# Tuning a minibinder against an Hpt domain-containing protein

The starting design is a 94-residue minibinder aimed at an Hpt domain-containing protein from Thiospirochaeta perfilievii.

Target sequence: MEIMNISAFLEEMDNDYDDVNMIVTEFSESIKIQLQNMLEQLGRGDFTTLSREAHSIKGGARNVMAPRLESAAENLEFAAKDFNQNNIKKSLNNLSEEFLVFNKFITENLYINH

Starting binder sequence: SSRSARSRRLFKRALRLAARVAQQLPPSQRRLLHRLFSGLMFRASAAEEAGESGSPDEEEREERRLEELVEKLEKAKDPREKMRIIQQILALLA

Structure prediction before any mutation:
């Protein structure tokens, strides 16, 4: 699976680098907030709200053509729907790691090399 | 499915517009834009899951309302009007 298909997303957005950069930047910033929220939700056992956050990240990852991040968010969504705390912890950690990979990739391949 | 394709085009149009409006908003409005992006991303995933039971007619009504608000936002020239429309979109997405 790719980290992100930048060329496909650019083509979808009519090769408008400004729009793509802004959308990807806002998506990345939203995930930072959502990951912090999900840690709180895990701590208080609010797995329903946690599942909604994961669903949102899954949708965003699909829209920016980021299949690794999408898969990690989907796994977390499913673990939260199953109310499986150990799987939620594991999946949330994996999503956090995939997000760091995603951020490094967009920095190196989108923001720097446009 | 053709409904899923229409929904995806609508949400891509909305995301593109949100990106362009962000260039016109002061940095103090950034949290509003994060909420808009999160809501749009959530609804995009819901459209992809359109095979589930529930209220397909309600989803179509919500998408038509979203399309109306997006069109209004595209035509709005005054930043205060843009902010009012964004708040209406956020209320719809809530």
């Amino acid at each position: 699976m790719e980290i992100m298909n930048i060329s496909a997303f650019l083509e979808e957005m009519d090769n408008d680098y400004d729009d793509v950069n802004m959308i990807v930047t806002e998506f990345s910033e939203s995930i930072k907030i959502q990951l912090q929220n999900m840690l709180e939700q895990l701590g208080r056992g609010d797995f329903t709200t946690l599942s909604r956050e994961a669903h949102s990240i899954k949708g965003g990852a699909r829209n920016v053509m980021a299949p690794r991040l999408e898969s990690a968010a989907e796994n977390l969504e499913f673990a939260a729907k199953d109310f499986n705390q150990n799987n939620i912890k594991k999946s949330l950690n994996n999503l956090s790691e995939e997000f760091l990979v995603f951020n490094k990739f967009i920095t190196e391949n989108l923001y720097i090399n446009h | 499915s053709s409904r899923s394709a229409r929904s995806r085009r609508l949400f891509k149009r909305a995301l593109r517009l949100a990106a362009r409006v962000a260039q016109q908003l002061p940095p103090s409005q950034r949290r509003l834009l994060h909420r808009l992006f999160s809501g749009l991303m959530f609804r995009a995933s819901a459209a992809e899951e359109a095979g589930e039971s529930g209220s397909p007619d309600e989803e179509e009504r919500e998408e038509r309302r979203l399309e109306e608000l997006v069109e209004k936002l595209e035509k709005a020239k005054d930043p205060r009007e843009k902010m009012r429309i964004i708040q209406q979109i956020l209320a719809l997405l809530a």

The binder meets the target mainly through its first two helices. On helix 1, Arg16 and Arg20 form salt bridges to an acidic patch made of the target's Asp14, Asp16 and Asp19. On helix 2, Phe37 rests against the target's Ile23 and Glu26, while Met41 covers the target's Gly59, Gly60 and Asn63.

Every structure and outcome here is computed, and nothing was measured in an experiment. Each mutant is built from the best design so far and compared with it, and all mutations are in the binder.

## Ser45→Gly

Q: Ser45, on helix 2, lies against the target's His55. What happens when its side chain is removed?

A: Predicted binding is essentially unchanged, so the starting design stays. Gly45 only grazes the target's His55, Gly59 and Arg62, which suggests the serine contributes little.

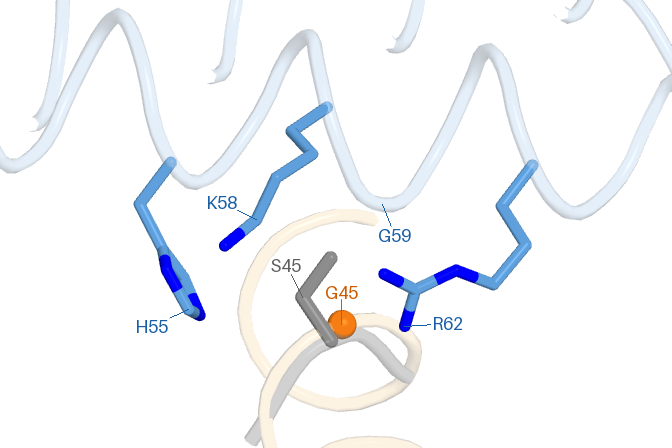
Ser45→Gly near target His55, Gly59 and Arg62, with the old side chain in gray, the new one in orange and target residues in blue. Throughout, dashed lines are the polar contacts of just the one model drawn; the text counts only contacts that most of the models share.

## Ser38→Asp + Ser45→Gly

Q: Ser38, also on helix 2, has a backbone hydrogen bond with the target's Ser56, and Ser45 touches the target's His55. How does an aspartate at 38 fare alongside the glycine?

A: The pair is predicted to improve binding, and both mutations are carried forward. Asp38 hydrogen-bonds to the target's Ser30. Since the glycine alone made no difference, this new bond probably explains the gain.

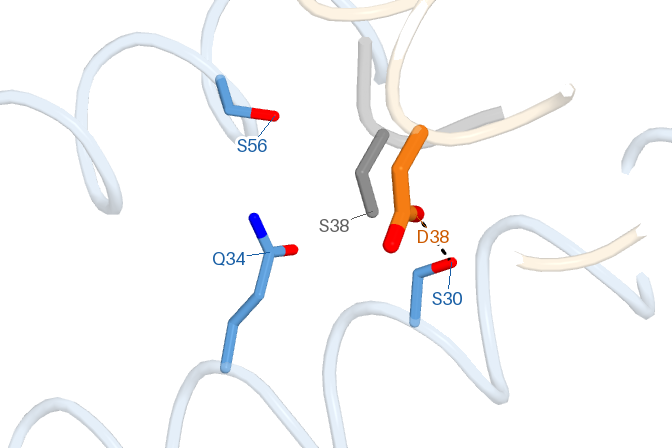
Ser38→Asp with target Ser30, Gln34 and Ser56.

## Lys12→Trp + Glu49→Tyr

Q: Lys12, on helix 1, touches the target's Met13 and pairs with its Glu12. Glu49, in a loop, touches the target's His55 and pairs with its Lys58, close to the like-charged Glu77. Can aromatic rings replace both?

A: This mutant is less likely to bind, by the model, and is dropped. It cannot be placed reliably on the target. Lost salt bridges or added bulk could be responsible, at either position.

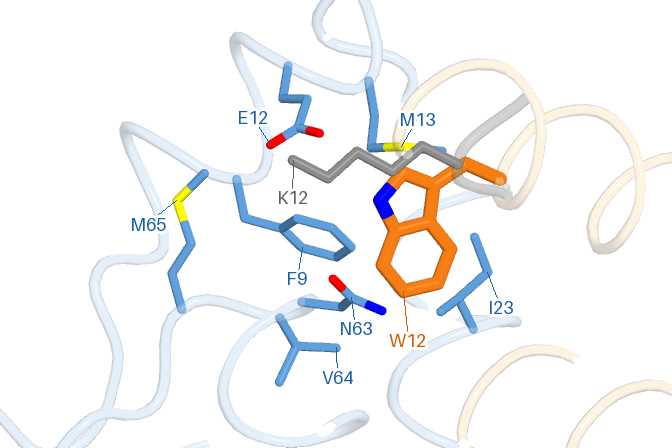
Lys12→Trp with target Phe9, Glu12, Met13 and Asn63.

## Ala22→Glu + Ala46→Leu

Q: Ala22, on helix 1, contacts the target's Met22, and Ala46, on helix 2, just brushes its His55. What do larger side chains do here?

A: Predicted binding is reduced, with no dependable placement, and both alanines stay. Glu22 might be repelled by the target's nearby Glu26, but its effect cannot be separated from the leucine's.

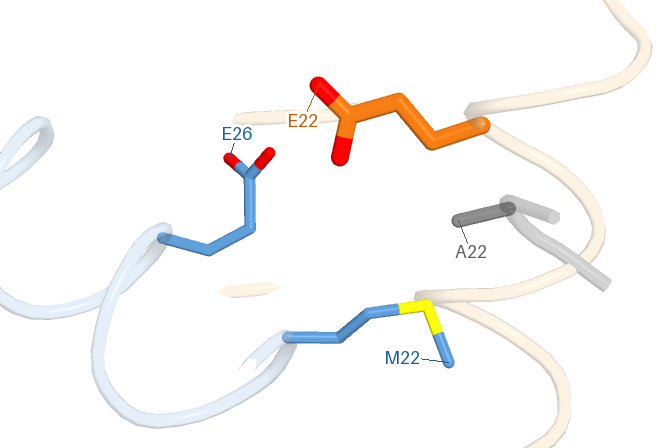
Ala22→Glu with target Met22 and Glu26.

## Phe37→Leu

Q: The ring of Phe37 rests on the target's Ile23 and Glu26. Does a smaller hydrophobic side chain serve as well?

A: Leucine is predicted to impair binding and is not kept. The binder's position becomes uncertain, perhaps because a branched side chain covers this surface less fully than a flat ring.

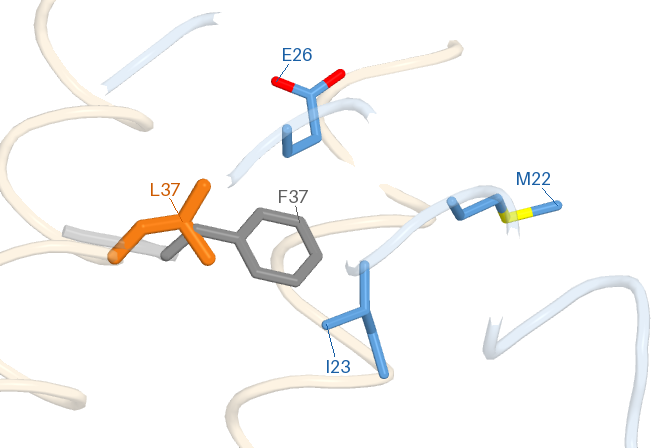
Phe37→Leu with target Met22, Ile23 and Glu26.

## Arg20→Met

Q: Arg20 forms salt bridges with the target's Asp16 and Asp19. What if it stays long but loses its charge?

A: The model rates this mutant less likely to bind and finds no convincing arrangement, so arginine remains. Methionine cannot pair with the aspartates, which is the likely cost.

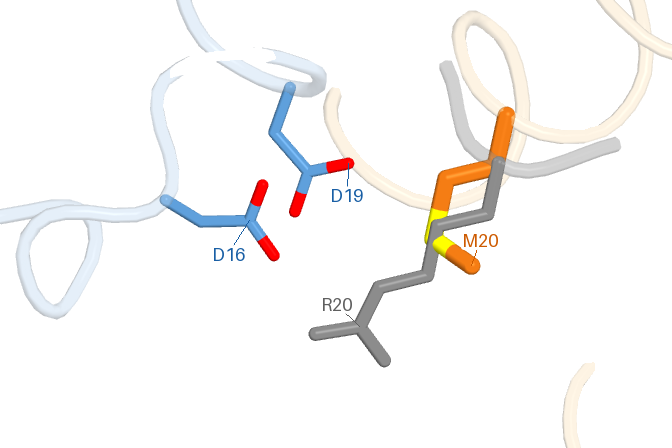
Arg20→Met, laid onto the earlier design's pose, with target Asp16 and Asp19.

## Arg20→Met + His34→Arg

Q: Arg20 pairs with the target's Asp16 and Asp19, while His34, on helix 2, hydrogen-bonds to its Glu26. What follows from moving a positive charge from the first site to the second?

A: Predicted binding is greatly reduced, and the pair is discarded. No trustworthy complex emerges. The new arginine does not make up for the missing one, though contacts cannot explain why the drop exceeds that for Met20 alone.

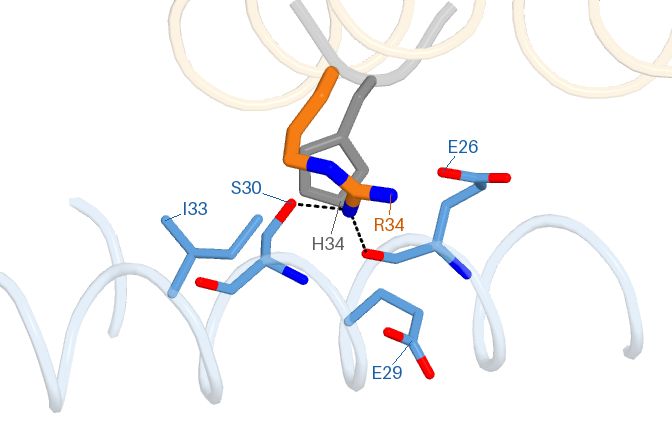
His34→Arg with target Glu26, Glu29, Ser30 and Ile33.

## Arg20→Tyr + Ala44→Arg

Q: Arg20 bridges to the target's Asp16 and Asp19, and Ala44, on helix 2, lightly touches its Asn63. How do tyrosine and arginine suit these sites?

A: By the model, this mutant is far less likely to bind, and it is set aside. Its placement is unresolved. Losing the charge at 20 probably hurts again, and Arg44 may add crowding.

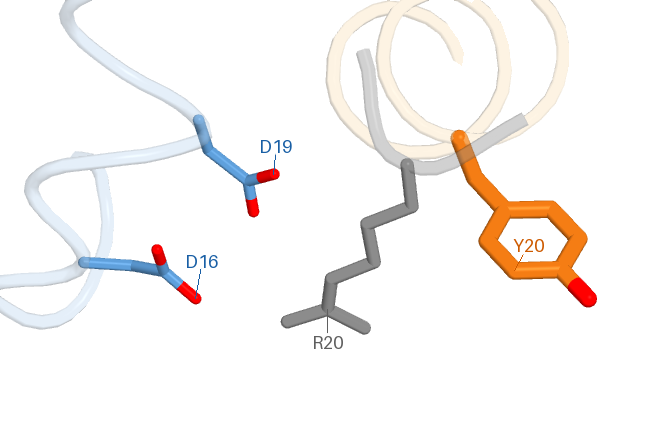
Arg20→Tyr with target Asp16 and Asp19.

## His34→Arg

Q: His34 hydrogen-bonds to the target's Glu26. What does arginine do here with Arg20 left in place?

A: It is predicted to improve binding and joins the best design so far. Arg34 lies along the target's Ile33. Its charge may also suit the target's neighboring Glu26 and Glu29, although no salt bridge appears in this model. A mutation from an unfavorable pair can thus be favorable alone.

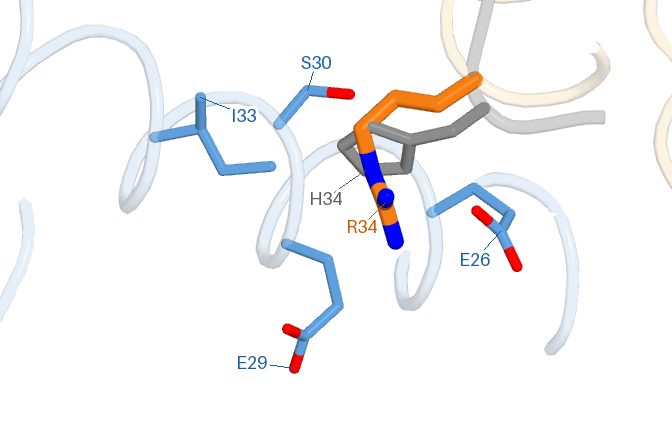
His34→Arg with target Glu26, Glu29, Ser30 and Ile33.

## Lys12→Arg

Q: Lys12 now sits against the target's Glu12 and Met13. Does the type of positive side chain matter?

A: Predicted binding stays about the same, so lysine is retained. Arg12 keeps those contacts and adds a salt bridge and a hydrogen bond to the target's Glu12. However, the binder's Arg16 loses its hydrogen bond to the target's Met13 backbone, which may cancel the benefit.

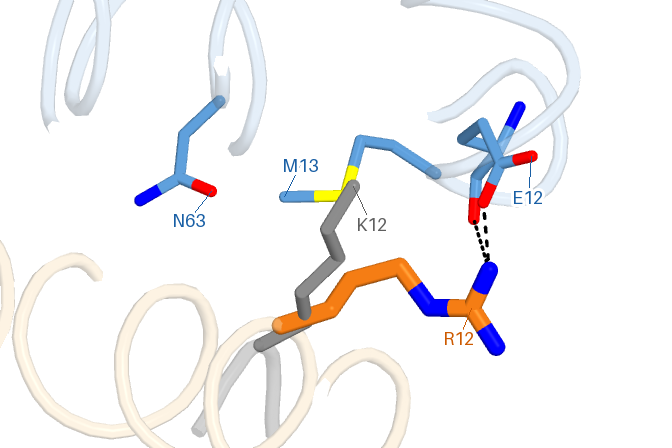
Lys12→Arg with target Glu12, Met13 and Asn63.

## Phe37→Tyr + Gly45→Gln

Q: Phe37 contacts the target's Ile23 and Glu26, and Gly45 skims its Gly59 and Arg62. What comes of adding polar groups at both?

A: Together they are predicted to impair binding severely, and neither is kept. The model cannot settle on a complex. Either the tyrosine hydroxyl or the glutamine side chain may lack room.

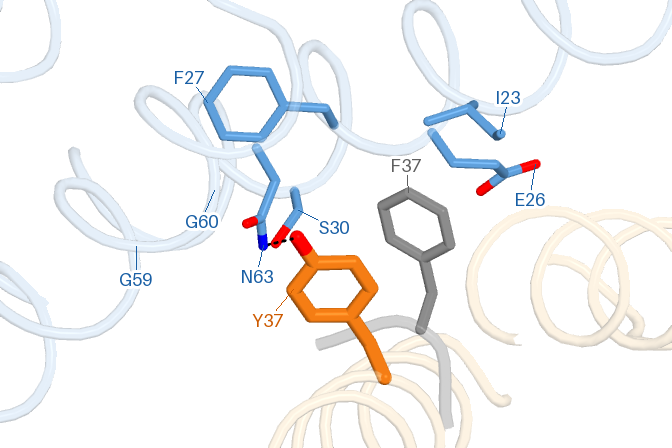
Phe37→Tyr with target Ile23, Glu26, Phe27 and Ser30.

## Arg34→Glu

Q: Arg34 lies along the target's Ile33. What does reversing its charge do?

A: Predicted binding falls sharply, with no reliable placement, and arginine stays. Repulsion from the target's Glu26 and Glu29 is a plausible cause, and fits the order of arginine over histidine over glutamate.

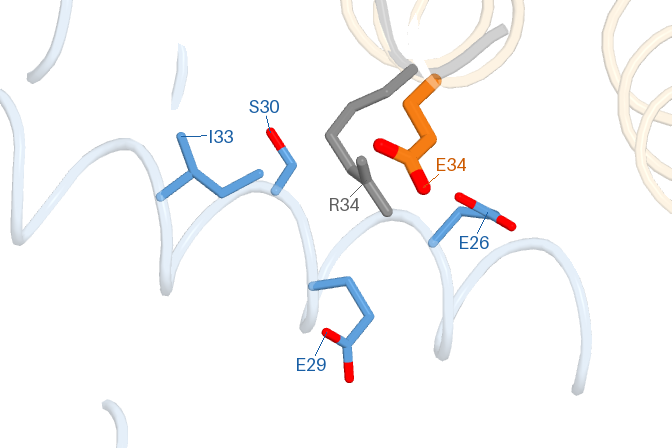
Arg34→Glu with target Glu26, Glu29, Ser30 and Ile33.

## Arg20→Gln

Q: Arg20 touches the target's Asp19 and forms salt bridges with it and Asp16. Can a neutral hydrogen-bonding side chain stand in?

A: The mutant is less likely to bind, by the model, and is dropped. Gln20 leans on the target's Met22 instead, and the binder's Arg16 also loses its bridge to the target's Asp16. Arg34 gains a hydrogen bond to the target's Ser30, apparently too little to compensate. Position 20 seems to need its charge.

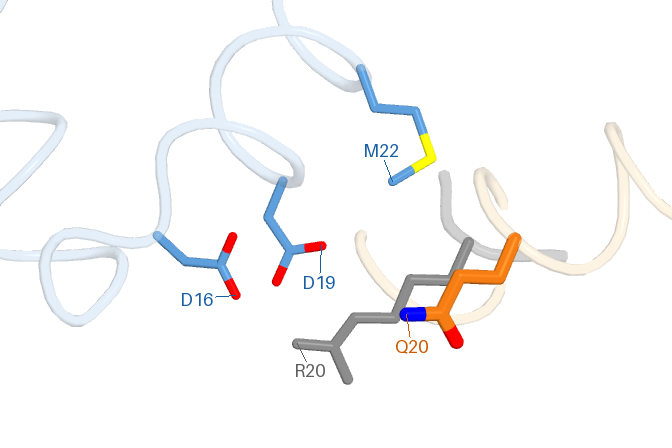
Arg20→Gln with target Asp16, Asp19 and Met22.

## Lys12→Leu

Q: Lys12 touches the target's Glu12 and Met13. How does a shorter, uncharged side chain compare?

A: Predicted binding is improved, and leucine is carried forward. Leu12 keeps both contacts, while the binder's Arg8 now pairs with the target's Glu12 and hydrogen-bonds to its Asn63 backbone. On helix 2, Phe42 and Glu48 lose contact with the target's Ser56 and Arg62, respectively. Leucine probably suits the nonpolar methionine and leaves the glutamate to Arg8.

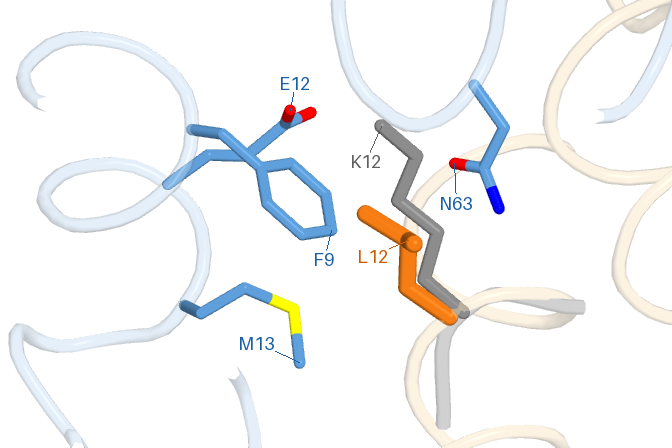
Lys12→Leu with target Phe9, Glu12, Met13 and Asn63.

## Phe37→His

Q: Phe37 now contacts the target's Ile23, Glu26 and Phe27. What about a smaller, polar ring?

A: The model makes binding much less likely, so phenylalanine remains. His37 still touches the target's Glu26 and Phe27 but loses Ile23, and the contacts of the binder's Arg8 and Leu12 rearrange. Taken with the leucine result, this suggests the site needs both size and nonpolar character.

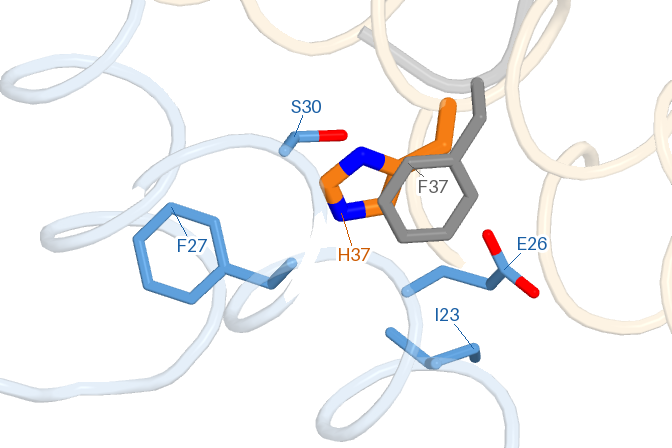
Phe37→His with target Ile23, Glu26, Phe27 and Ser30.

## Arg8→Lys + Phe42→Glu

Q: Arg8, on helix 1, pairs with the target's Glu12 and hydrogen-bonds to its Asn63. Phe42, on helix 2, covers the target's His55 and Gly59. How do lysine and glutamate fare?

A: This combination is predicted to impair binding and is not adopted. Lys8 keeps the salt bridge but loses the hydrogen bonds to Asn63. Glu42 hydrogen-bonds to the target's His55 and touches its Ser56. The lost bonds may be the cause, but neither mutation is tested alone.

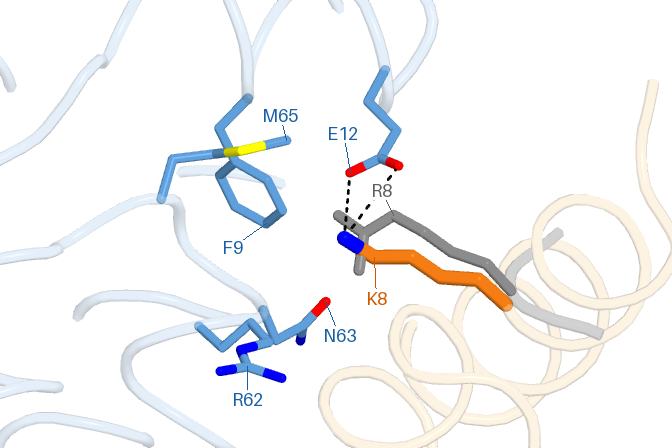
Arg8→Lys with target Glu12, Arg62 and Asn63.

## Asp38→Glu

Q: Asp38 hydrogen-bonds to the target's Ser30. What happens when the same charge reaches one carbon farther?

A: Predicted binding is strongly reduced, and aspartate stays. Glu38 only brushes the target's Ser30 and Ser56. The binder's Arg34 also loses hydrogen bonds it had by now formed to the target's Ser30 and Glu26 backbone. The site appears to depend on precise length as well as chemistry.

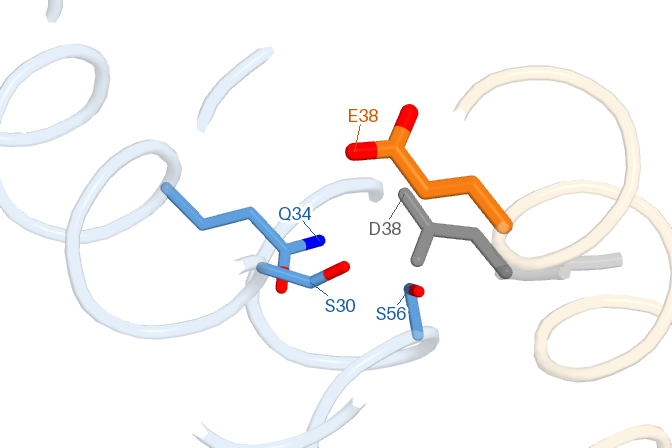
Asp38→Glu with target Ser30, Gln34 and Ser56.

## Phe42→Glu + Glu48→Asn

Q: Phe42 covers the target's His55 and Gly59, while Glu48, on helix 2, has no lasting target contact. What results from glutamate at 42 and asparagine at 48?

A: This mutant is more likely to bind, by the model, and both mutations are kept. Glu42 hydrogen-bonds to the target's His55, and Asn48 lies against its Arg62, hydrogen-bonding to the backbone. The binder's Met41 trades the target's Asn63 for Ile23, and Arg20 loses its bridge to the target's Asp16. The new hydrogen bonds plausibly outweigh the losses, though neither mutation can be credited alone.

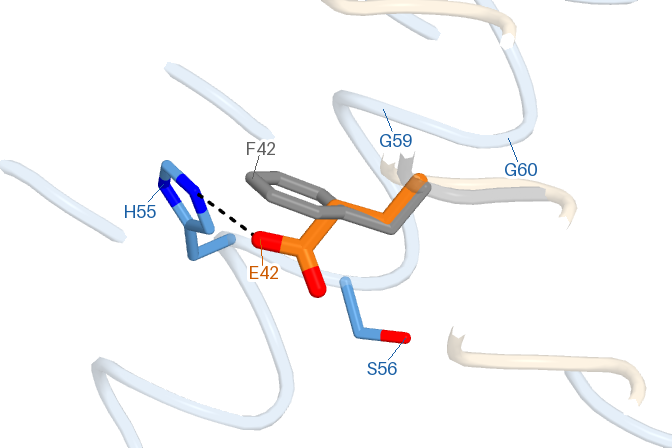
Phe42→Glu with target His55, Ser56, Gly59 and Gly60.

## What the predictions favor

The best design overall carries Lys12→Leu + His34→Arg + Ser38→Asp + Phe42→Glu + Ser45→Gly + Glu48→Asn. It is far more likely to bind than the starting design, by the model, and its interface is predicted with confidence.

Final binder sequence: SSRSARSRRLFLRALRLAARVAQQLPPSQRRLLRRLFDGLMERAGAANEAGESGSPDEEEREERRLEELVEKLEKAKDPREKMRIIQQILALLA

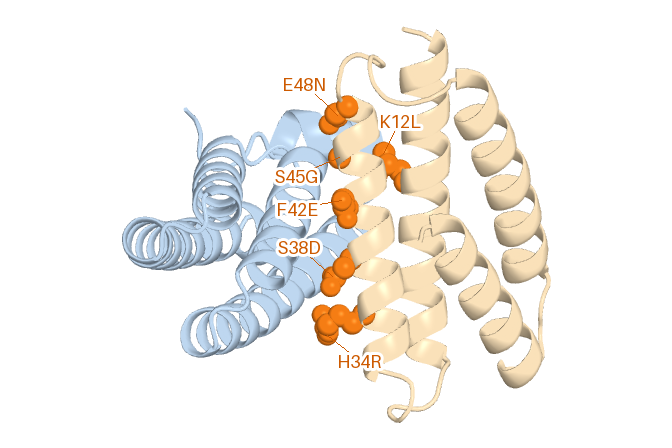
The final complex, with the target in pale blue, the binder in pale orange and side chains that differ from the start as orange spheres.

On helix 1, the predictions favor arginines facing the target's acidic residues: Arg8 at Glu12, Arg16 at Asp14, Asp16 and Asp19, and Arg20 at Asp19. Among them, the nonpolar Leu12 suits the target's Met13.

On helix 2, they favor a hydrophobic center, with Phe37 and Met41 on the target's Ile23 and Phe27. Beside it, a long, positive Arg34 reaches the target's Glu26, Ser30 and Ile33, and a short Asp38 hydrogen-bonds to that same serine. Polar side chains at 42 and 48, favorable as a pair, engage the target's His55 and Arg62.

The clearest things to avoid, by these predictions, are a neutral residue at binder position 20, a negative charge at 34, a smaller or more polar side chain at 37 and a longer acid at 38. Added bulk at 22, 44, 45 and 46 is also suspect, though it was tried only alongside other mutations.